The binder covered a patch of an Actinomycetes ferredoxin where two loops, one bearing a tyrosine and the other a proline and a valine, lay beside an acidic helix and a stretch of strand.

Target sequence: MPEQTQSGTTVLHLNESRCEGYGFCEERAAELVRLDDEGNLHMLVDHVTPEQLDMAQKAVRSCPVAALRLESAGA

Starting antibody Fv: VH: EVQLVESGGGLVQPGGSLRLSCAASGYTFSDYGIHWVRQAPGKGLEWIGGIFRITGIEIFSPKFKGRFTISADTSKNTAYLQMNSLRAEDTAVYYCARGNKGPKLDYWGQGTLVTVSS VL: DIQMTQSPSSLSASVGDRVTITCRASSSRYSNLYHWYQQKPGKAPKLLIYSASNLQSGVPSRFSGSRSGTDFTLTISSLQPEDFATYYCQQGYLTFTFGQGTKVEIK

Predicted starting complex, target first:
């Protein structure tokens, strides 16, 4: 089943309890997330634009503790 | 109590291969990463890489990518370091350590000595 | 990659002395995700201080850590016989990097 590639709203969800401060998500998607001085990852945006989708997918795949997830808005 | 025990070290000739084991106990193995760190005689600590249990993702220092691989068997609570094409400079004590947020290494094994010599 | 430059590389001190070890990060990163380890001869490293200033459970209160900019400091307020060891700083942004170590010896 293909990933949602555009149309509607795509949301990047952060499971804060899994974030361990490695920085891979920030490196891959600096426009979408920021790592603070305490090692907590924060969202910079409310949703992911179609132009940002590839970056967001990379961030999800590179997070070694599975702290990020993409989904369609409406749920 | 959290324990990590390395095994599989020994004498190996240059060009050879060796697999190290890290047996973990006293905690939920799938909740934490396992990292490998080595220390050559009289030298400092050098991170090799790690494996994350939830995702199975391996992360390596660029120096070691290609010759070394890391794996884990959750049913045995054991992580592995496979070392190939070994050279004299790979002579070191090899530690496994539990990864925790920070990222930091909060528990370490006692190490296993690998000697690469003719 | 963040490089960690540790100083001094070795020092000699007496029981009761105040000892200070410094680790400098090469990056402009503004995180406190730096840790200190103690290693005694023939033993594995042990985590002492995490996130610049927090003592790991079971670590004596004579150990403390602080940060000023990219400089991270480990202090032993009154050196004890069991504190003669090598100390390493470490960071883990993207890759793990250790300082080269500071050996603390008996004078």
């Amino acid at each position: 089943m293909p990933e949602q590639t555009q149309s509607g709203t795509t949301v990047l969800h952060l499971n804060e309890s899994r974030c361990e401060g490695y920085g891979f998500c920030e490196e891959r998607a600096a426009e979408l997330v920021r790592l603070d001085d305490e090692g907590n990852l924060h969202m910079l945006v409310d949703h992911v634009t179609p132009e940002q989708l590839d970056m967001a997918q990379k961030a999800v795949r590179s997070c070694p503790v599975a702290a990020l997830r993409l989904e369609s808005a409406g749920a | 109590e959290v324990q990590l025990v390395e095994s599989g070290g020994g004498l190996v000739q240059p060009g050879g291969s060796l697999r190290l084991s890290c047996a973990a106990s006293g905690y939920t193995f799938s909740d934490y990463g396992i990292h490998w760190v080595r220390q050559a005689p009289g030298k400092g600590l050098e991170w090799i890489g790690g494996i994350f249990r939830i995702t199975g993702i391996e992360i390596f220092s660029p120096k070691f990518k290609g010759r070394f691989t890391i794996s884990a068997d959750t049913s045995k609570n054991t992580a592995y370091l496979q070392m190939n094409s070994l050279r004299a400079e790979d002579t070191a004590v090899y530690y496994c350590a539990r990864g925790n947020k920070g990222p930091k290494l909060d528990y370490w094994g006692q190490g296993t000595l690998v000697t690469v010599s003719s | 990659d963040i490089q960690m430059t540790q100083s001094p590389s070795s020092l000699s001190a007496s029981v009761g002395d105040r000892v200070t070890i410094t680790c400098r990060a090469s990056s402009s990163r503004y995180s406190n995700l730096y840790h200190w380890y103690q290693q005694k001869p023939g033993k594995a490293p042990k985590l002492l201080i995490y996130s610049a200033s927090n003592l790991q459970s079971g670590v004596p209160s004579r150990f403390s850590g602080s940060r000023s900019g990219t400089d991270f400091t480990l202090t032993i307020s009154s050196l004890q016989p069991e504190d003669f060891a090598t100390y390493y700083c470490q960071q883990g942004y993207l890759t793990f990097t250790f300082g080269q170590g500071t050996k603390v010896e008996i004078k």

HC and LC mark the binder's heavy and light chains, and residues without either label belong to the target. Numbering is sequential along each chain. All structures and outcomes here were predicted computationally, and none was checked by experiment.

At the start, the target's Tyr22 was surrounded by HC His35, HC Phe52, HC Pro103 and LC Phe96. The second HC binding loop covered Pro64 and Val65, while the LC reached Glu26 in the helix and Leu35 in the strand.

## Variant 1: LC Y93Q

LC Tyr93, in the third LC loop, rested against Gly23 and Leu35 and hydrogen-bonded to Glu26. Introducing Y93Q left predicted affinity about unchanged, and the starting design was kept. The glutamine only grazed Tyr22 and Glu26, and LC Arg29 lost its salt bridge to Glu26. New hydrogen bonds from HC Arg53 to Cys19 and Glu20 may have compensated.

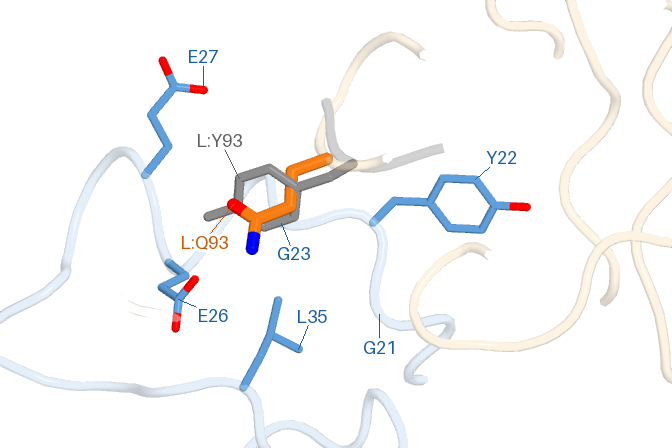
LC Y93Q near Gly23, Glu26 and Leu35, with the old side chain gray, the new one orange and target residues blue. Each close-up shows one of several predicted models, with close polar atoms joined by dashes; a bond that most other predictions lack is treated as absent in the text.

## Variant 2: HC P103N + LC S31Q

HC Pro103, in the third HC loop, lay against Gly21 and Tyr22, while LC Ser31 brushed Asp36 and Asp37. The predicted verdict on the pair was that binding worsened. No reliable pose emerged, so contacts could not explain the loss, and neither substitution could be blamed alone.

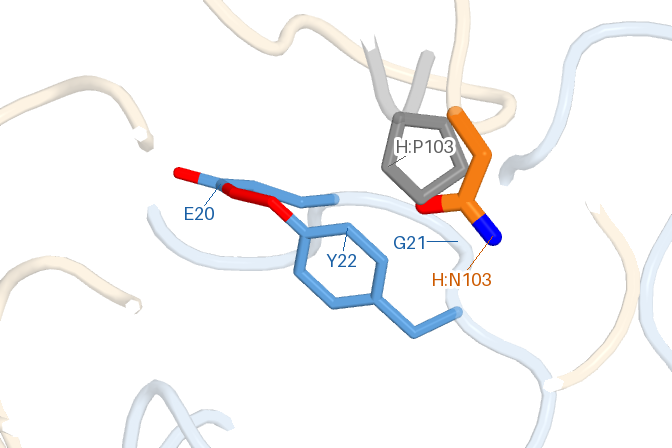
HC P103N beside Glu20, Gly21 and Tyr22.

## Variant 3: LC Y30K

LC Tyr30, in the first LC loop, made only glancing contact with Asp37. When Y30K was modeled, the complex was destabilized. The binder could not be placed with confidence, leaving the cause unclear, but a positive charge near an acidic residue was evidently no guarantee of improvement.

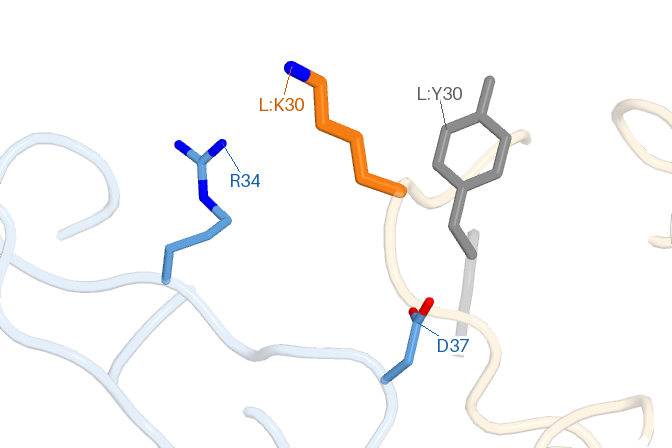
LC Y30K with Arg34 and Asp37.

## Variant 4: HC F52I

HC Phe52, in the second HC loop, pressed against Tyr22, Pro64 and Val65. With F52I, predicted binding came out about equal to that of the starting design, which stayed in place. Isoleucine kept Tyr22 and Val65 but exchanged Pro64 for Glu20. HC Thr55 also let go of Pro64, while the LC gained contacts at Leu35 and Asp37, suggesting an even trade.

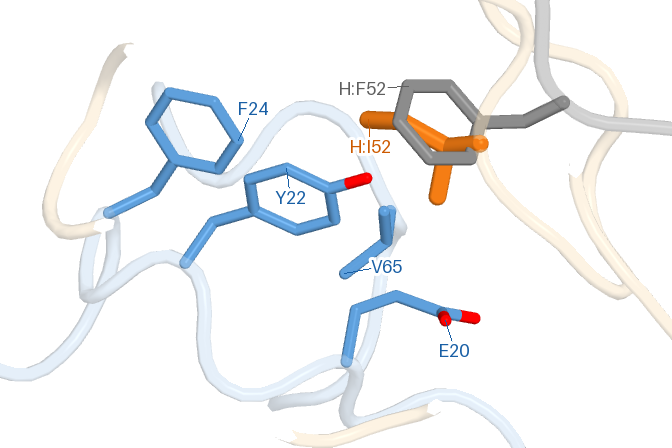
HC F52I near Glu20, Tyr22 and Val65, with the old binder laid onto the new pose.

## Variant 5: LC Y93N

This substitution put a short amide in place of LC Tyr93, which touched Gly23, Glu26 and Leu35. What it did to predicted binding was essentially nothing, and it was not kept. Asparagine scarcely reached Tyr22, but HC Arg53 and HC Ile54 gained backbone hydrogen bonds to Glu20. As with glutamine, adjustments elsewhere seemed to cover for the missing ring.

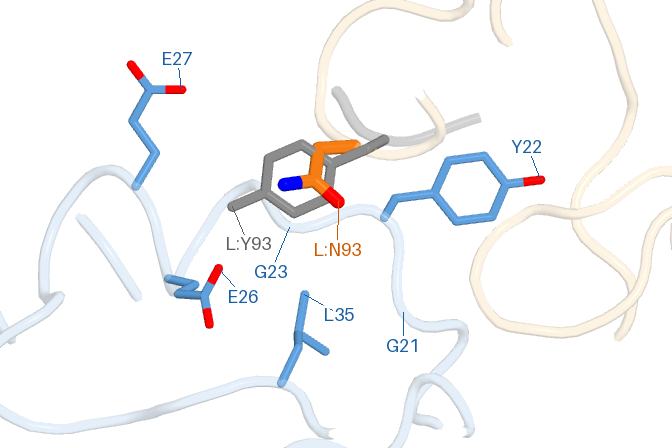
LC Y93N with Tyr22, Gly23, Glu26 and Leu35.

## Variant 6: HC I57F

HC Ile57, in the second HC loop, sat against Pro64. For the I57F variant, the interface was predicted to bind no differently, so the starting design remained. Phenylalanine also met Pro64, and the salt bridge from LC Arg29 to Glu26 disappeared. The larger side chain found no new partner, so isoleucine probably supplied enough nonpolar surface already.

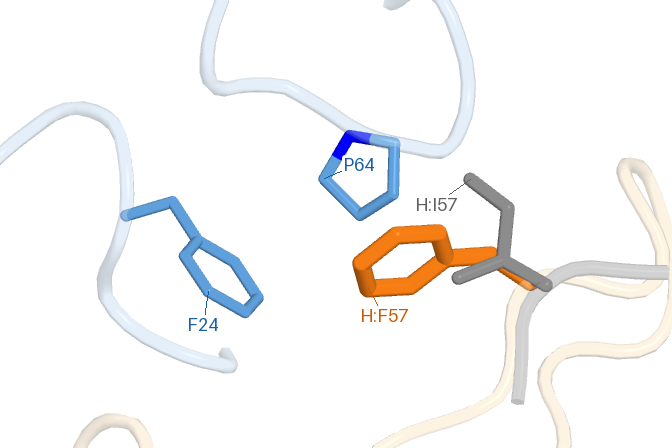
HC I57F near Phe24 and Pro64, with the old binder superimposed on the new pose.

## Variant 7: LC N32Y

LC Asn32, in the first LC loop, only skimmed Asp37. Introducing N32Y increased predicted affinity, and this became the best design so far.

The tyrosine lay against Gly21, Leu35, Asp37, Glu38 and Gly39, hydrogen-bonded to the backbone of Gly21, and paired its own backbone with that of Asp37. LC Tyr30 also settled onto Leu35 and Asp36, although LC Tyr93 left Leu35 and LC Arg29 lost its salt bridge. Glycines leave the backbone accessible, which likely suited a flat ring tipped with a hydroxyl.

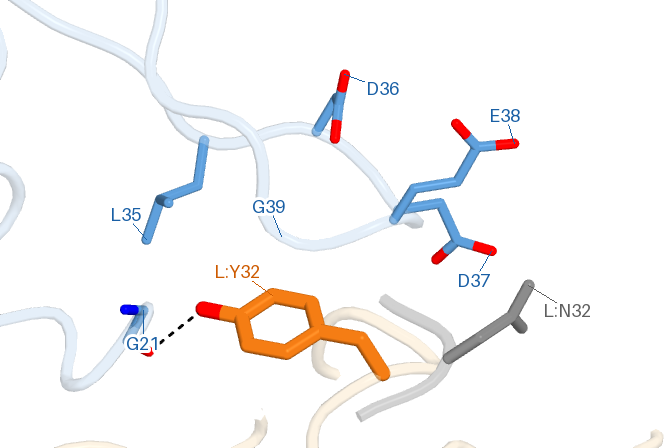
LC N32Y among Gly21, Leu35, Asp37, Glu38 and Gly39.

## Variant 8: HC F52W + HC P103L

Both old residues touched Tyr22, with HC Phe52 also on Pro64 and Val65 and HC Pro103 on Gly21. The computed verdict was that binding held steady, and the pair was not carried forward. Tryptophan hydrogen-bonded to Glu20 and Tyr22, and leucine stayed against Tyr22, but HC His35 lost its hydrogen bond to that residue. The gains and losses may simply have cancelled.

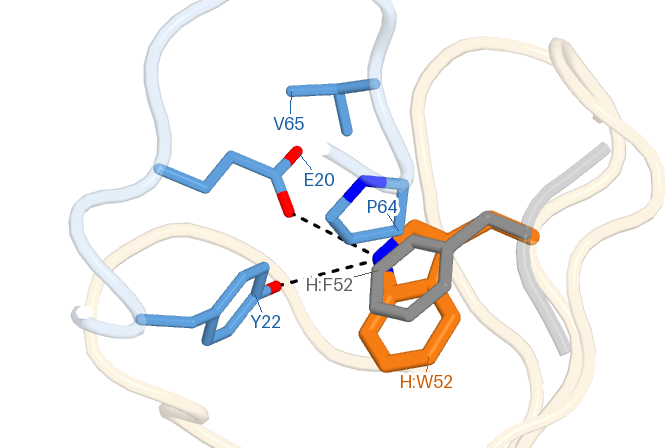
HC F52W with Glu20, Tyr22, Pro64 and Val65.

## Variant 9: LC L33I + LC G92S

LC Leu33, in the first LC loop, hardly reached Gly21, and LC Gly92, in the third, grazed Tyr22. When the pair was modeled, the complex was greatly stabilized, and both substitutions joined LC N32Y in the best design so far.

The contacts did not explain this gain. Isoleucine had no consistent target contact, serine still only grazed Tyr22, and HC Pro103 lost Gly21. Both new residues restrict the backbone more than the old ones, so they may have steadied the loops, but their contributions could not be separated.

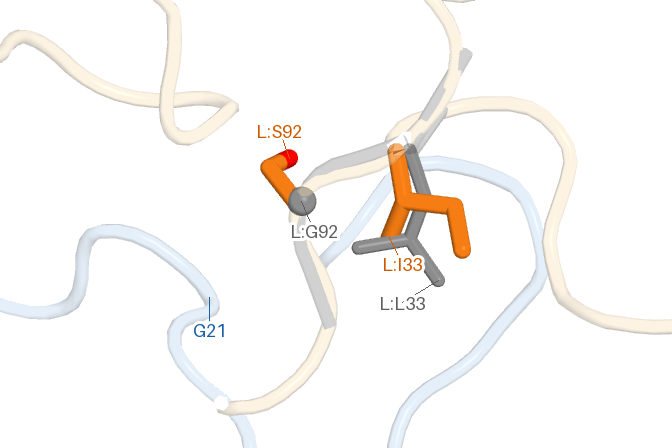
LC L33I + LC G92S with Gly21.

## Variant 10: HC H35L + LC Y30K

HC His35, in the first HC loop, touched Tyr22 and hydrogen-bonded to it. LC Tyr30 by now lay along Leu35, Asp36 and Asp37, with hydrogen bonds to Glu26 and the Leu35 backbone. With both replaced, predicted binding came out far weaker than for the best design so far. Leucine made no lasting target contact, while lysine kept Leu35 and formed a salt bridge with Glu26. That charge pair apparently could not repay the combined loss of ring contacts and hydrogen bonds.

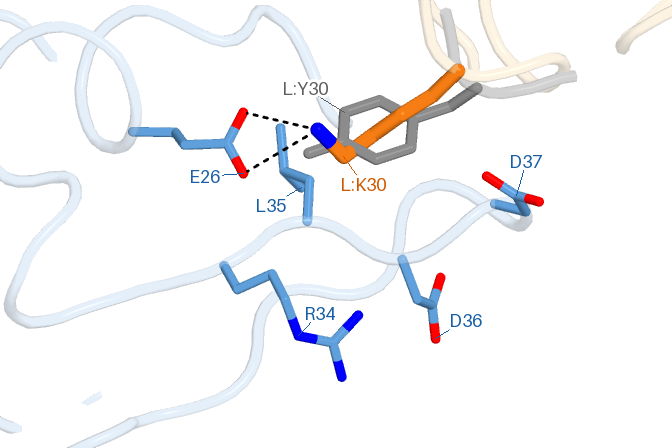
LC Y30K near Glu26, Leu35, Asp36 and Asp37.

## Variant 11: HC I54D + HC N100H

HC Ile54, in the second HC loop, leaned on Val65, and HC Asn100, in the third, brushed Glu20. What this variant did to predicted binding was reduce it. Aspartate formed a salt bridge with Arg18 instead of covering Val65, histidine remained marginal, and HC Ile57 lost contact with Ser62. Charged groups are costly to draw out of water, so the exchange may have been poor, though the histidine could also have contributed.

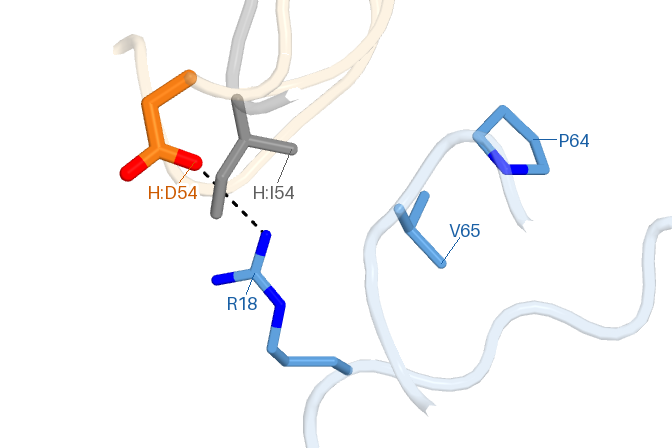
HC I54D with Arg18, Pro64 and Val65.

## Variant 12: HC G102N + LC Y30R

HC Gly102, in the third HC loop, shared a backbone hydrogen bond with Glu20, and LC Tyr30 spanned Glu26 and Leu35 through Asp37. For this variant, the interface was predicted to bind worse. Asparagine kept the backbone bond and added a hydrogen bond to the Glu38 backbone. Arginine, however, sat near the target's Arg34, while LC Ser31 and LC Tyr32 lost hydrogen bonds to Asp37 and Gly21, respectively. Charge repulsion plausibly disturbed that loop, although neither substitution was tested alone.

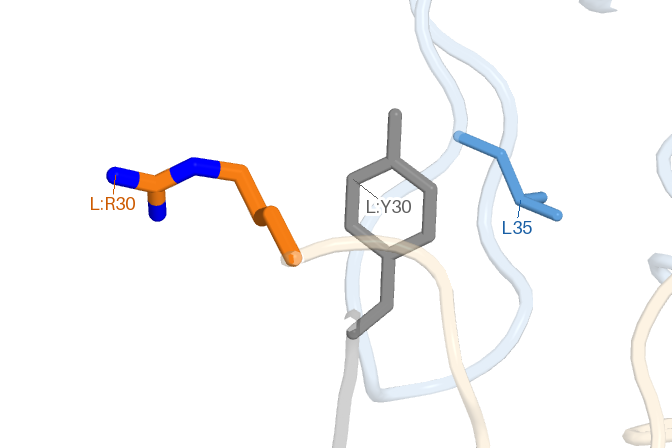
LC Y30R near Leu35, with the old binder laid onto the new pose.

## Variant 13: HC F52I

HC Phe52 still touched Tyr22, Pro64 and Val65 in the best design so far. Introducing F52I here decreased predicted affinity. Isoleucine held Tyr22 and Pro64, but both it and HC Ile54 lost Val65, and a new salt bridge from HC Arg53 to Glu20 did not make up the difference. The same substitution had been neutral earlier, perhaps because the binder could shift more freely before the LC changed.

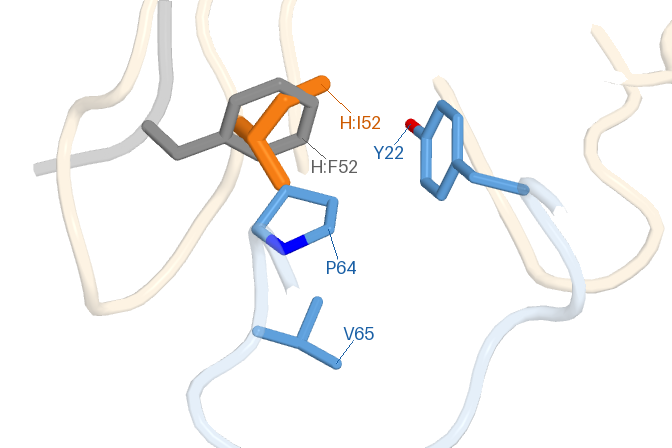
HC F52I beside Tyr22, Pro64 and Val65.

## Variant 14: LC Y32F

LC Tyr32 touched Gly21, Leu35 and Asp37 through Gly39, and hydrogen-bonded to the Gly21 backbone. Y32F removed only its hydroxyl. The predicted verdict was that binding worsened. Phenylalanine preserved every contact except the hydrogen bond to Gly21, which strongly suggested that this bond was part of the tyrosine's value.

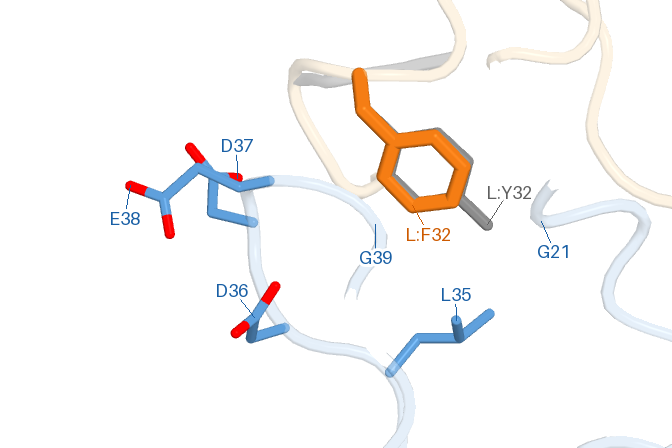
LC Y32F among Gly21, Leu35, Asp37, Glu38 and Gly39.

## Variant 15: HC I54Y + LC L94F

HC Ile54 covered Val65. LC Leu94, in the third LC loop, fitted against Gly23, Phe24 and Glu27 and shared a backbone hydrogen bond with Tyr22. When the pair was modeled, the complex was severely destabilized. Tyrosine reached Arg18 and Val65, but phenylalanine lost Gly23 and Glu27. HC His35 also no longer lay against Tyr22, nor HC Phe52 against Val65. One or both rings were probably too bulky to preserve the fit.

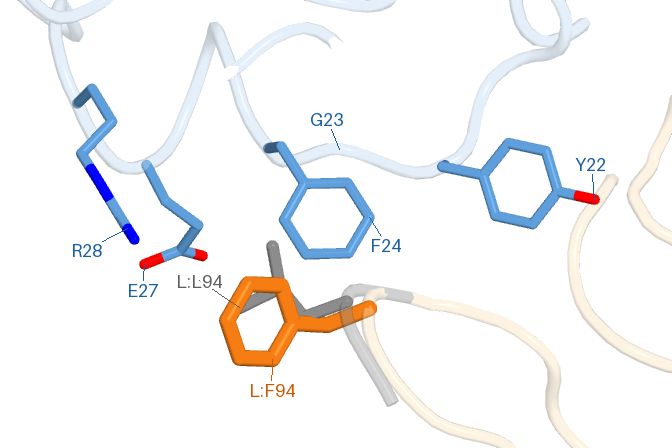
LC L94F with Tyr22, Gly23, Phe24 and Glu27.

## The resulting design

The best design overall carried LC N32Y + LC L33I + LC G92S. It was predicted to bind far better than the start, with a confidently modeled interface.

Final sequence: VH: EVQLVESGGGLVQPGGSLRLSCAASGYTFSDYGIHWVRQAPGKGLEWIGGIFRITGIEIFSPKFKGRFTISADTSKNTAYLQMNSLRAEDTAVYYCARGNKGPKLDYWGQGTLVTVSS VL: DIQMTQSPSSLSASVGDRVTITCRASSSRYSYIYHWYQQKPGKAPKLLIYSASNLQSGVPSRFSGSRSGTDFTLTISSLQPEDFATYYCQQSYLTFTFGQGTKVEIK

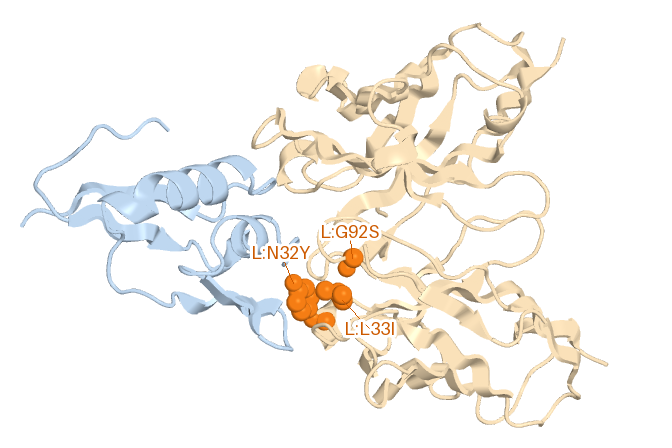
The final complex, with the target pale blue, the binder pale orange and the side chains that differ from the start as orange spheres.

## What this target wants from a binder

The predictions favored tyrosine at LC 32, with its ring against Gly21 and the Leu35 to Gly39 segment and its hydroxyl bonded to the target backbone. They also favored tyrosine at LC 30, spanning Glu26 and that segment, and LC Ile33 together with LC Ser92, despite their scant direct contact.

Around Tyr22, the favored design kept HC His35 as a hydrogen-bond partner, alongside nonpolar HC Phe52, HC Pro103 and LC Phe96, with LC Leu94 against the adjoining helix. HC Phe52, HC Ile54, HC Thr55 and HC Ile57 covered the Pro64 and Val65 patch with largely nonpolar surface. LC 93 accepted amides and HC 57 a ring, at least in the starting design.

The predictions argued against a positive charge at LC 30, removing the hydroxyl at LC 32, and shrinking HC Phe52 once the LC substitutions were in place. On the weaker evidence of paired substitutions, they also discouraged leucine at HC 35, aspartate at HC 54, and added bulk at HC 54 and LC 94. Although this surface was acidic, close fit and hydrogen bonds to its backbone fared better in the models than new salt bridges.